This site on a bacterial polymerase nucleotidyl transferase domain-containing protein asks a binder to cover exposed aromatic and aliphatic side chains while also satisfying the acidic and basic residues among them. Covering the nonpolar surface is generally favorable, but burying a charge without a partner is costly.

Target sequence: MKLLEKSNSDRAEKLILNEIKKVVEELVPDSRIVLFGSRARGEATSESDWDILILTDNVTPEFKKKIRAALYEIELEEGIIINSLILTINEWEQGRFYDHPIHERVESEGVVIR

The starting design, a 74-residue helical minibinder: MKEEIIKELKELIEKFKKNGTVDFDEVLEFFKYFGENLFLLYQIIEDFGGGIDESELARYLIHKLEVRLRRAER

Co-folded model of the target and the binder:
């Protein structure tokens, strides 16, 4: 993974990512947020989805819905699609996602936003 | 074929707005058509209690399809 400040993201993308970061930070201050998919690879068009991994310590299904509702407001405002995967750090690093193909993709191509 | 998909999608969205219900099998077919990663979609459905809160889930999924419709009409 690489840091956002060292990525080739353009100004418009960085503004959207900062908006996502701000909204998620307010709800989950200790979360890690990683951009993945075509935007992280530098292969995106203006119509490409925003694939976001959110890692946090403990999260209930009800709280995941709250996070997704906040991201939905950004989708409405910006006319974009955000696909979020919201997991605990344990699920990602030692649990059911550790051996999943998406784990290798995100670790290889991911851009850390916070 | 693209025109047919646009028509069918508009009908689905209109039915939801009028009746508050969707056929989730039909919704799933549209997500497949647009190339959505079904793994990520199923994680989202799980977050809505496996569909226990059907109206909230339906509204969320219909929103995603509305964005796709707007892109297809351009």
């Amino acid at each position: 993974m690489k840091l956002l400040e060292k990525s080739n993201s353009d100004r418009a993308e960085k503004l959207i990512l900062n908006e996502i970061k701000k909204v998620v930070e307010e709800l989950v201050p200790d979360s890690r947020i990683v951009l993945f998919g075509s935007r992280a690879r530098g292969e995106a068009t203006s119509e490409s989805d925003w694939d976001i991994l959110i890692l946090t310590d403990n999260v209930t299904p009800e709280f995941k819905k709250k996070i997704r509702a906040a991201l939905y407001e950004i989708e409405l405002e910006e006319g974009i699609i955000i696909n979020s995967l919201i997991l605990t750090i344990n699920e990602w690093e030692q649990g059911r996602f550790y051996d999943h193909p998406i784990h290798e993709r995100v670790e290889s191509e991911g851009v850390v936003i916070r | 074929m693209k025109e047919e998909i646009i028509k069918e999608l508009k009908e689905l969205i209109e039915k939801f707005k009028k009746n508050g219900t969707v056929d989730f099998d039909e919704v799933l077919e549209f997500f497949k058509y647009f190339g959505e990663n079904l793994f990520l979609l199923y994680q989202i459905i799980e977050d809505f209690g496996g569909g226990i809160d059907e109206s909230e889930l339906a509204r969320y999924l219909i929103h995603k399809l509305e964005v796709r419709l707007r892109r297809a009409e351009r």

All structures and affinity outcomes here are predictions, with no measurements behind them. Each mutant is compared with the parent sequence, meaning the best design up to that point.

## Mutant 1: F39Y + R71K

Binder F39, in helix 3, rests against target F97 and H100, while R71, in helix 4, lies along target E47 and hydrogen-bonds to its backbone. Predicted affinity is far lower, and the changes are dropped. No reliable binding pose emerges, so the added hydroxyl and the lost guanidinium both remain suspects.

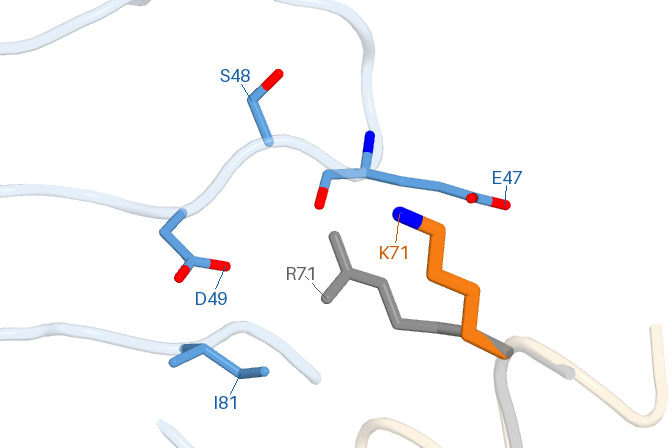
R71K, overlaid on the parent's pose near target E47 and D49, with the old side chain gray, the new one orange and target residues blue. Dashes in these pictures mark polar contacts in a single prediction; the discussion ignores those that don't recur across predictions.

## Mutant 2: V67W + R71N

On binder helix 4, V67 touches target I81 and R71 holds target E47. The pair lowers predicted affinity and is discarded. The model cannot place this mutant confidently; tryptophan may crowd the site, or asparagine may fall short of E47.

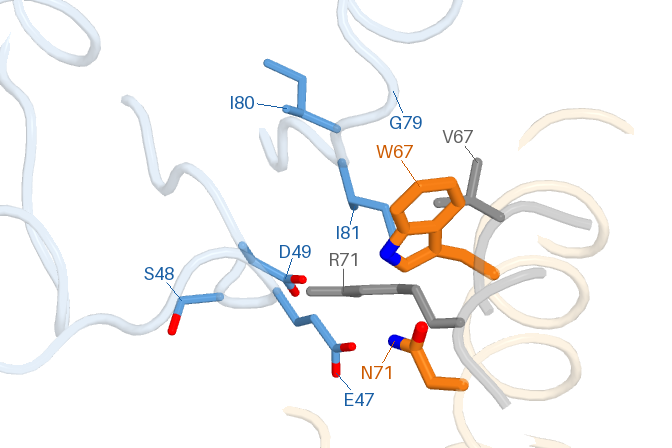
V67W + R71N near target E47, D49 and I81.

## Mutant 3: V67K

Lysine alone replaces the binder valine beside target I81. Predicted affinity is lower, so valine stays. The pose is uncertain, but a long, charged side chain plausibly suits this nonpolar contact less than a compact hydrocarbon does.

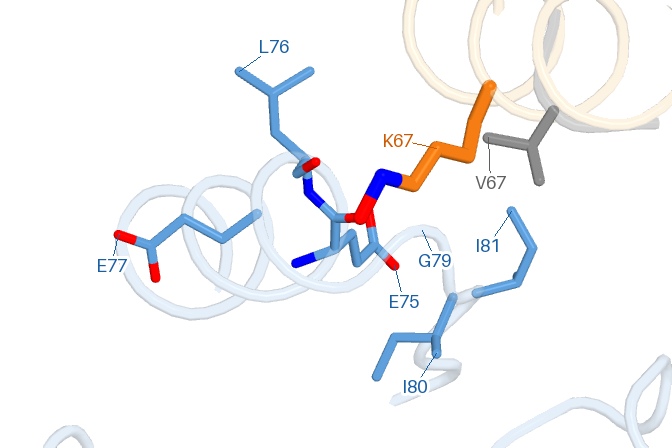
V67K near target E75, I80 and I81.

## Mutant 4: H63M + R68N

In binder helix 4, H63 sits against target Y72, E75 and L76, and R68 pairs with target D49 while touching I81. This mutant has lower predicted affinity and is set aside. With no dependable pose, loss of the salt bridge is only one possible cause.

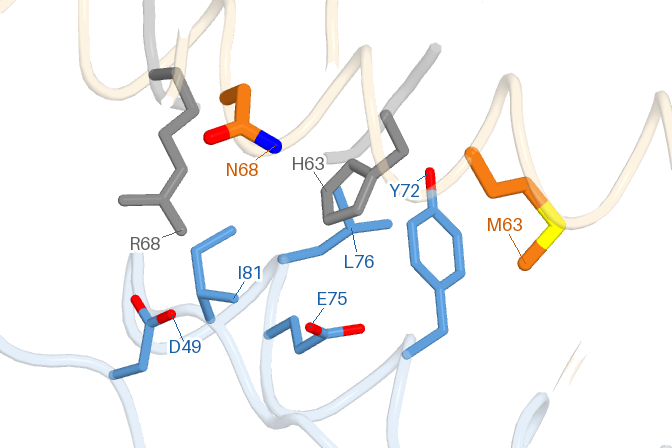
H63M + R68N with target D49, Y72, E75, L76 and I81.

## Mutant 5: Y60Q + H63Y

Binder Y60, in helix 4, only grazes target R68 and I82; H63, a turn away, meets target Y72, E75 and L76. Predicted affinity is far higher, and both changes enter the parent sequence.

Q60 now lies against target Y72. Y63 keeps the histidine's contacts and adds hydrogen bonds to the target backbone at E75 and I80, although binder E56 loses its salt bridge to target K65. Tyrosine's longer reach and glutamine's new contact may both contribute.

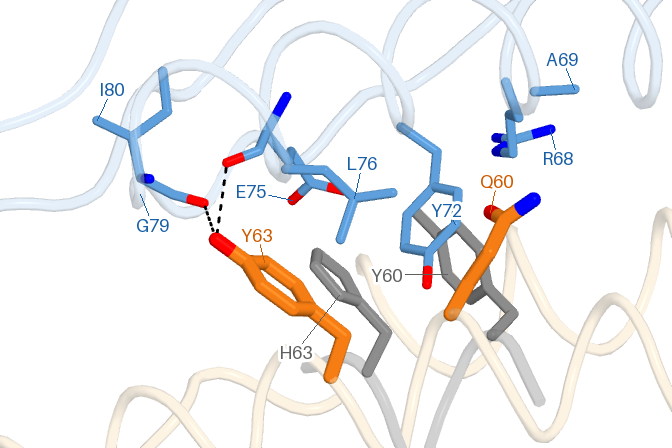
Y60Q + H63Y among target Y72, E75, L76 and I80.

## Mutant 6: E54D

E54, in a binder loop, hardly reaches target K65. Shortening it gives higher predicted affinity, and the change is kept. D54 forms a salt bridge with that lysine, probably because the shorter side chain holds its carboxylate in a better position.

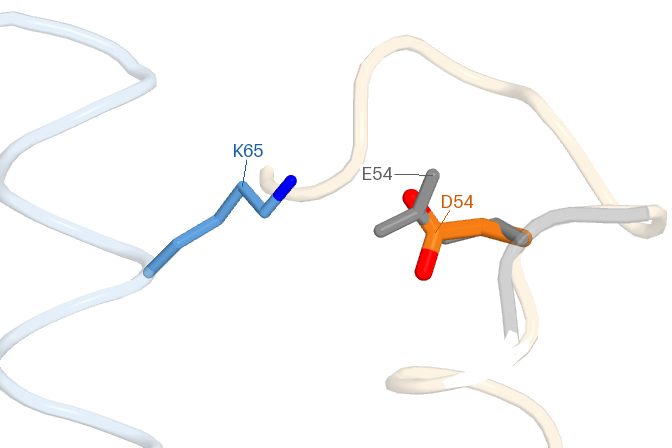
E54D beside target K65.

## Mutant 7: F48W

F48, in binder helix 3, leans on target K65. Predicted affinity is essentially unchanged, and the parent sequence keeps phenylalanine. Tryptophan spans target K65 and R68, but binder D47 no longer packs against that arginine and D54 loses its salt bridge. The gain and losses may cancel.

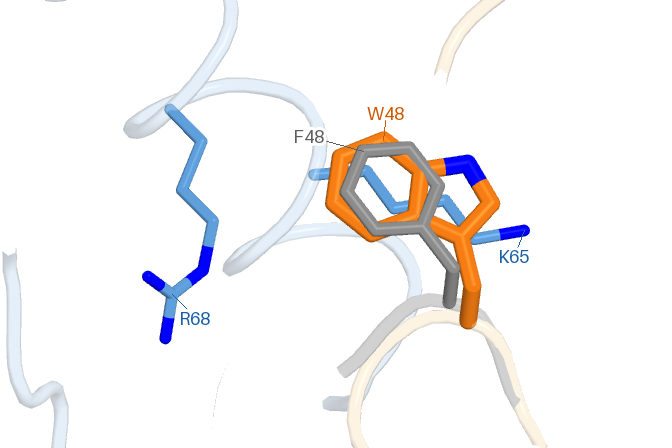
F48W beside target K65 and R68.

## Mutant 8: F39R + F48Y

Binder F39 nestles among target F97, H100 and I102, and F48 contacts target K65. The result is a far lower predicted affinity, and neither change survives. No trustworthy pose is found. A charge in the largely nonpolar patch is a likely cause, though F48Y cannot be cleared.

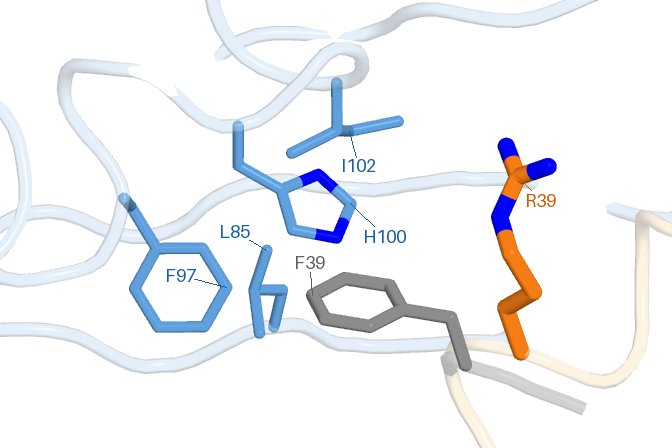
F39R with target L85, F97, H100 and I102.

## Mutant 9: L40F + V67A

L40, in binder helix 3, contacts target F36 and L85, while V67 meets target I81. Predicted affinity falls far below that of the parent sequence, which stands. A67 still touches I81, but F40 merely brushes target S84, and binder F39 trades target F97 and H100 for F36 and L85. The larger ring may fit poorly in leucine's place, despite a new hydrogen bond from binder Q43 to the backbone of target I86.

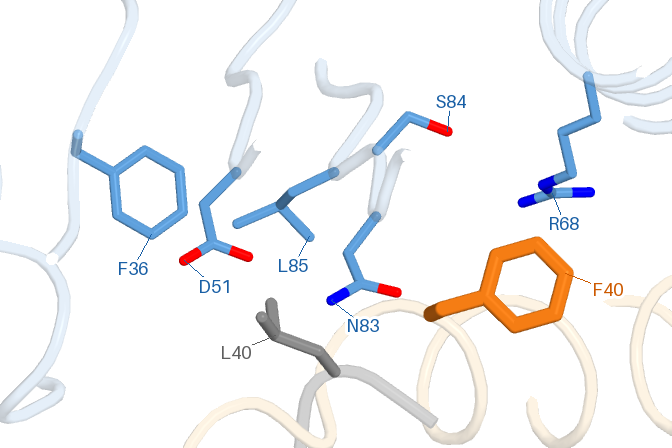
L40F near target F36, S84 and L85.

## Mutant 10: I44W + Y63L

I44, in binder helix 3, rests on target R68; Y63 combines packing with hydrogen bonds to the backbone of target E75 and I80. Together the changes lower predicted affinity and are dropped. Both new residues keep the old packing partners, but leucine cannot make those hydrogen bonds. That loss is a plausible reason, though tryptophan's bulk may also matter.

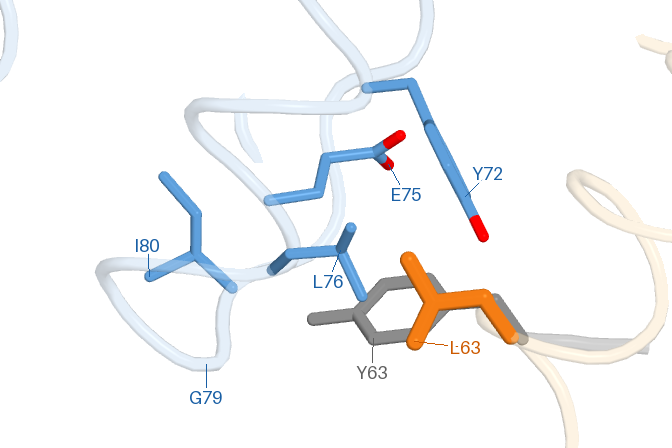
Y63L among target Y72, E75, L76 and I80.

## Mutant 11: E56Y

E56, in binder helix 4, has only glancing contact with target K65 and A69. With tyrosine, predicted affinity is lower, so glutamate remains. The ring finds no stable partner. The contacts explain little, though removing a negative charge near K65 could play a part.

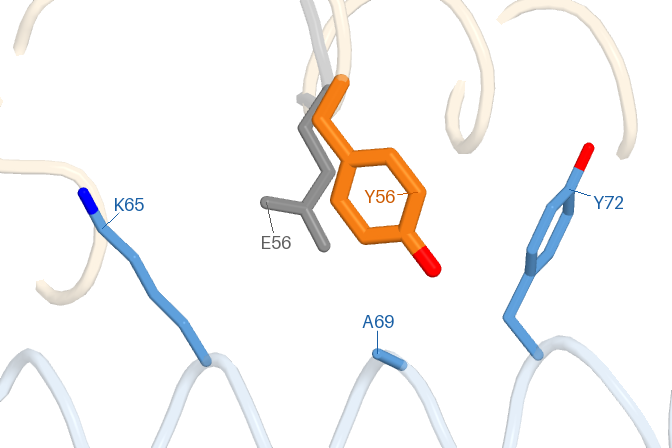
E56Y near target K65, A69 and Y72.

## Mutant 12: F34M

F34, in binder helix 2, makes no lasting contact with the target. Predicted affinity stays about level, and the parent sequence is unchanged. Methionine does not engage the target either.

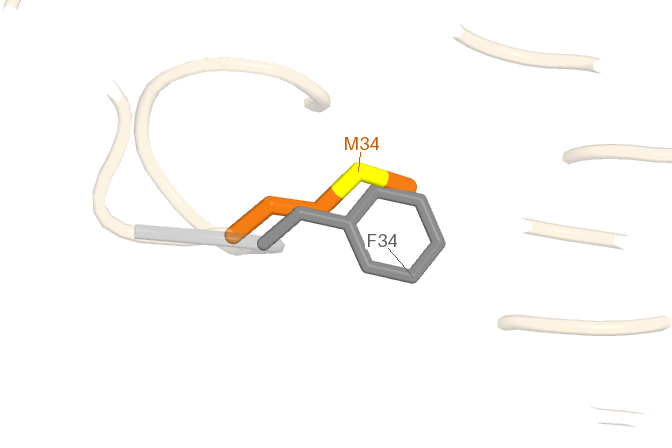
F34M, with no target residue close enough to draw.

## Mutant 13: E36D + I52G

Both positions lie in binder loops: E36 sits near the like charge of target D49, and I52 has no regular target partner. Predicted affinity comes out higher, and the pair is carried forward.

D36 remains near D49 and G52 makes no steady contact, but binder F48 gains packing with target R68, and Y63 with target I80. Altered loops may let the helices settle better; the contacts do not show which change is responsible.

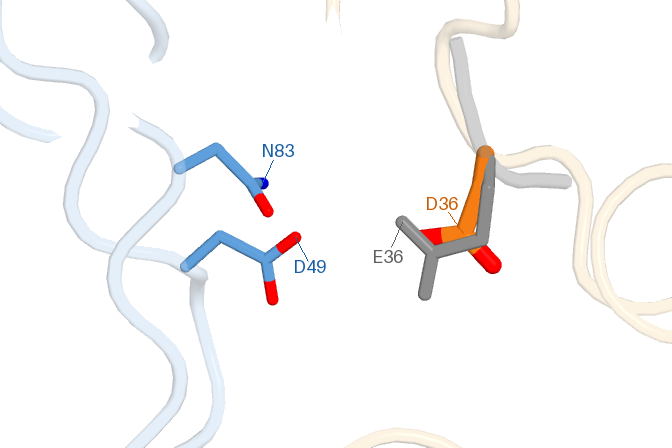
E36D near target D49 and N83.

## Mutant 14: Q60T + K64H

Binder Q60 contacts target Y72. Binder K64, also in helix 4, forms a salt bridge with target E75, lies across I81 and hydrogen-bonds to the I82 backbone. This mutant is far lower in predicted affinity and is rejected.

T60 scarcely reaches Y72. H64 keeps the I81 contact and hydrogen-bonds to E75, but the salt bridge and backbone bond are gone. Reduced reach at both positions, along with the lost charge, probably accounts for the drop.

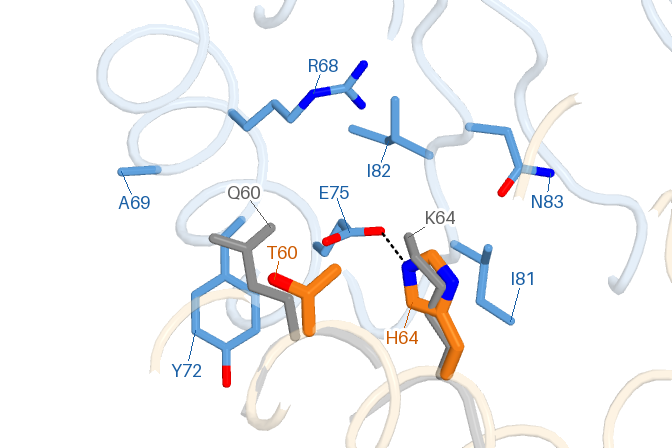
Q60T + K64H with target Y72, E75, I81 and I82.

## Mutant 15: Q43E + D47W

In binder helix 3, Q43 lies against target L85 and F97, and D47 makes salt bridges with target K64 and R68. Predicted affinity is far lower, leaving the parent sequence in place.

The binder shifts: E43 pairs with target R68, W47 finds no steady partner, and F39 leaves target F97 and H100. Moving the acid along the helix may pull the interface out of register.

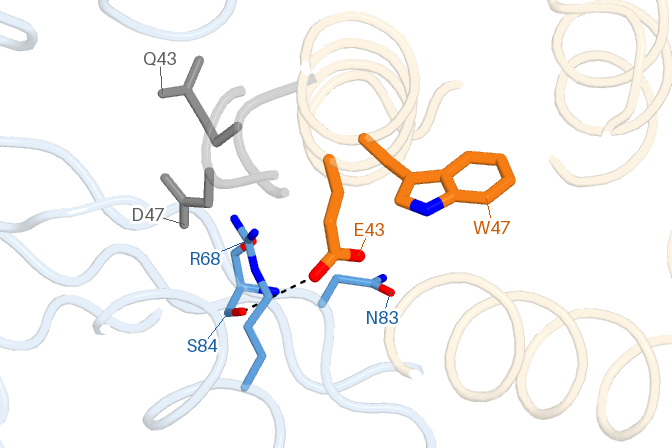
Q43E + D47W near target R68, N83 and S84, with the parent binder overlaid on the new pose.

## Mutant 16: D54I + K64R

Binder D54 pairs with target K65, and binder K64 engages target E75, I81 and I82. The two changes bring far lower predicted affinity and are not kept.

R64 preserves the lysine's contacts and adds a hydrogen bond to target N83, while I54 loses the salt bridge. Binder R59 also comes off target Y72, and Y63 off target I80. The missing ion pair, arginine's bulk or both could be responsible.

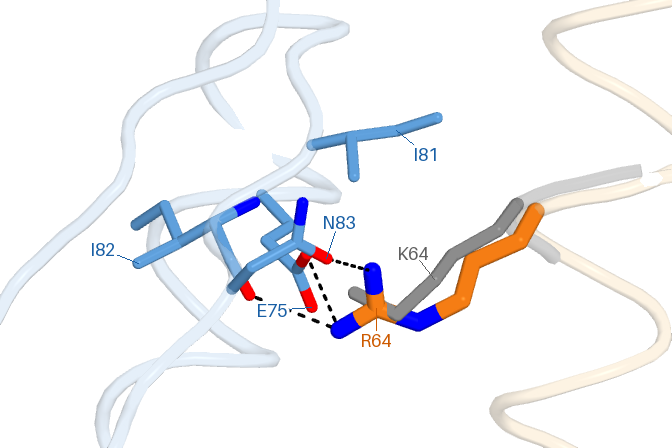
K64R with target E75, I81, I82 and N83.

## Mutant 17: Q43D

Aspartate replaces the binder glutamine that covers target L85 and F97. Predicted affinity is lower, and Q43 is retained. D43 instead forms a salt bridge with target R96, while binder D47 and F48 lose packing with target R68, and Y63 with target I80. An acid here seems to favor basic neighbors at the expense of the wider fit.

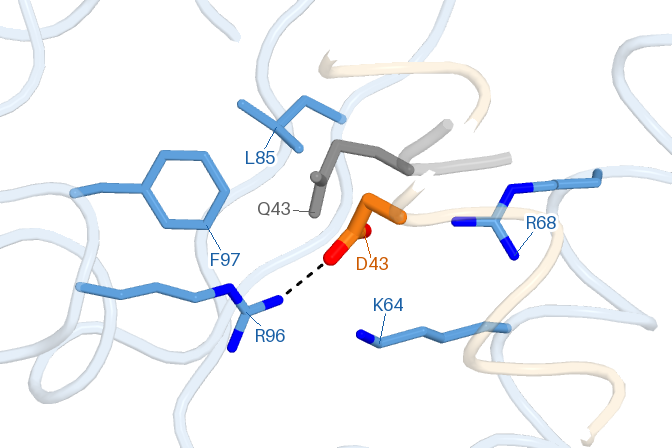
Q43D near target R68, L85, R96 and F97.

## Mutant 18: F34M + I44L

Binder F34 has no steady target partner, and I44 rests on target R68. Higher predicted affinity makes this mutant the parent sequence.

L44 keeps the R68 contact and M34 remains unengaged. Binder F39 gains target L85 and L40 gains target N83, while Q43 loses target F97. Because F34M alone is neutral in an earlier parent, leucine's different branching is the likelier cause, although I44L is never tested alone.

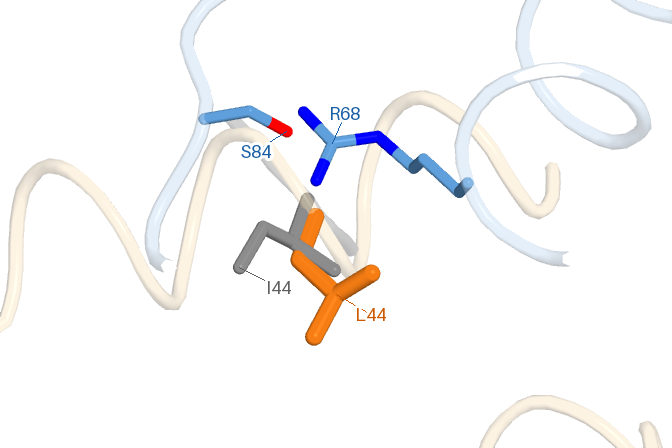
I44L beside target R68 and S84.

## The best design and what the target favors

The best design carries F34M + E36D + I44L + I52G + E54D + Y60Q + H63Y. Its interface is confidently modelled, and its predicted affinity is far higher than the starting design's.

Final sequence: MKEEIIKELKELIEKFKKNGTVDFDEVLEFFKYMGDNLFLLYQLIEDFGGGGDDSELARQLIYKLEVRLRRAER

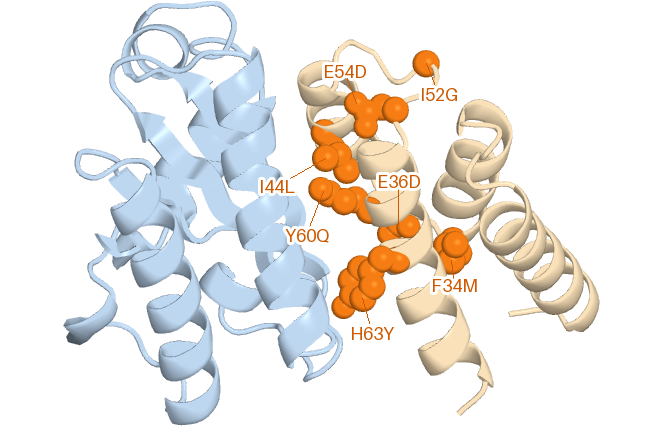
The final complex, with the target pale blue, the binder pale orange and side chains that differ from the start as orange spheres.

Binder helices 3 and 4 carry the interface. On helix 3, the predictions favor phenylalanine at 39 against target L85, F97, H100 and I102, leucines at 40 and 44, and neutral glutamine at 43. Acids belong opposite the target's basic residues: binder D47 with target K64 and R68, E46 with target R96, and loop residue D54 with target K65.

On helix 4, they favor glutamine at 60 against target Y72, tyrosine at 63 for packing and backbone hydrogen bonds, lysine at 64 to link target E75 and I82, and compact, nonpolar valine at 67 against target I81. Binder R68, R71 and R74 meet the target's acidic loop at D49 and E47.

Many of these preferences rest on paired changes and are provisional. Single changes argue against lysine at binder position 67, aspartate at 43 and tyrosine at 56, and no mutant that adds tryptophan raises predicted affinity. Overall, the predictions favor keeping nonpolar contacts close to their present size and giving polar side chains the length and charge to meet a specific partner.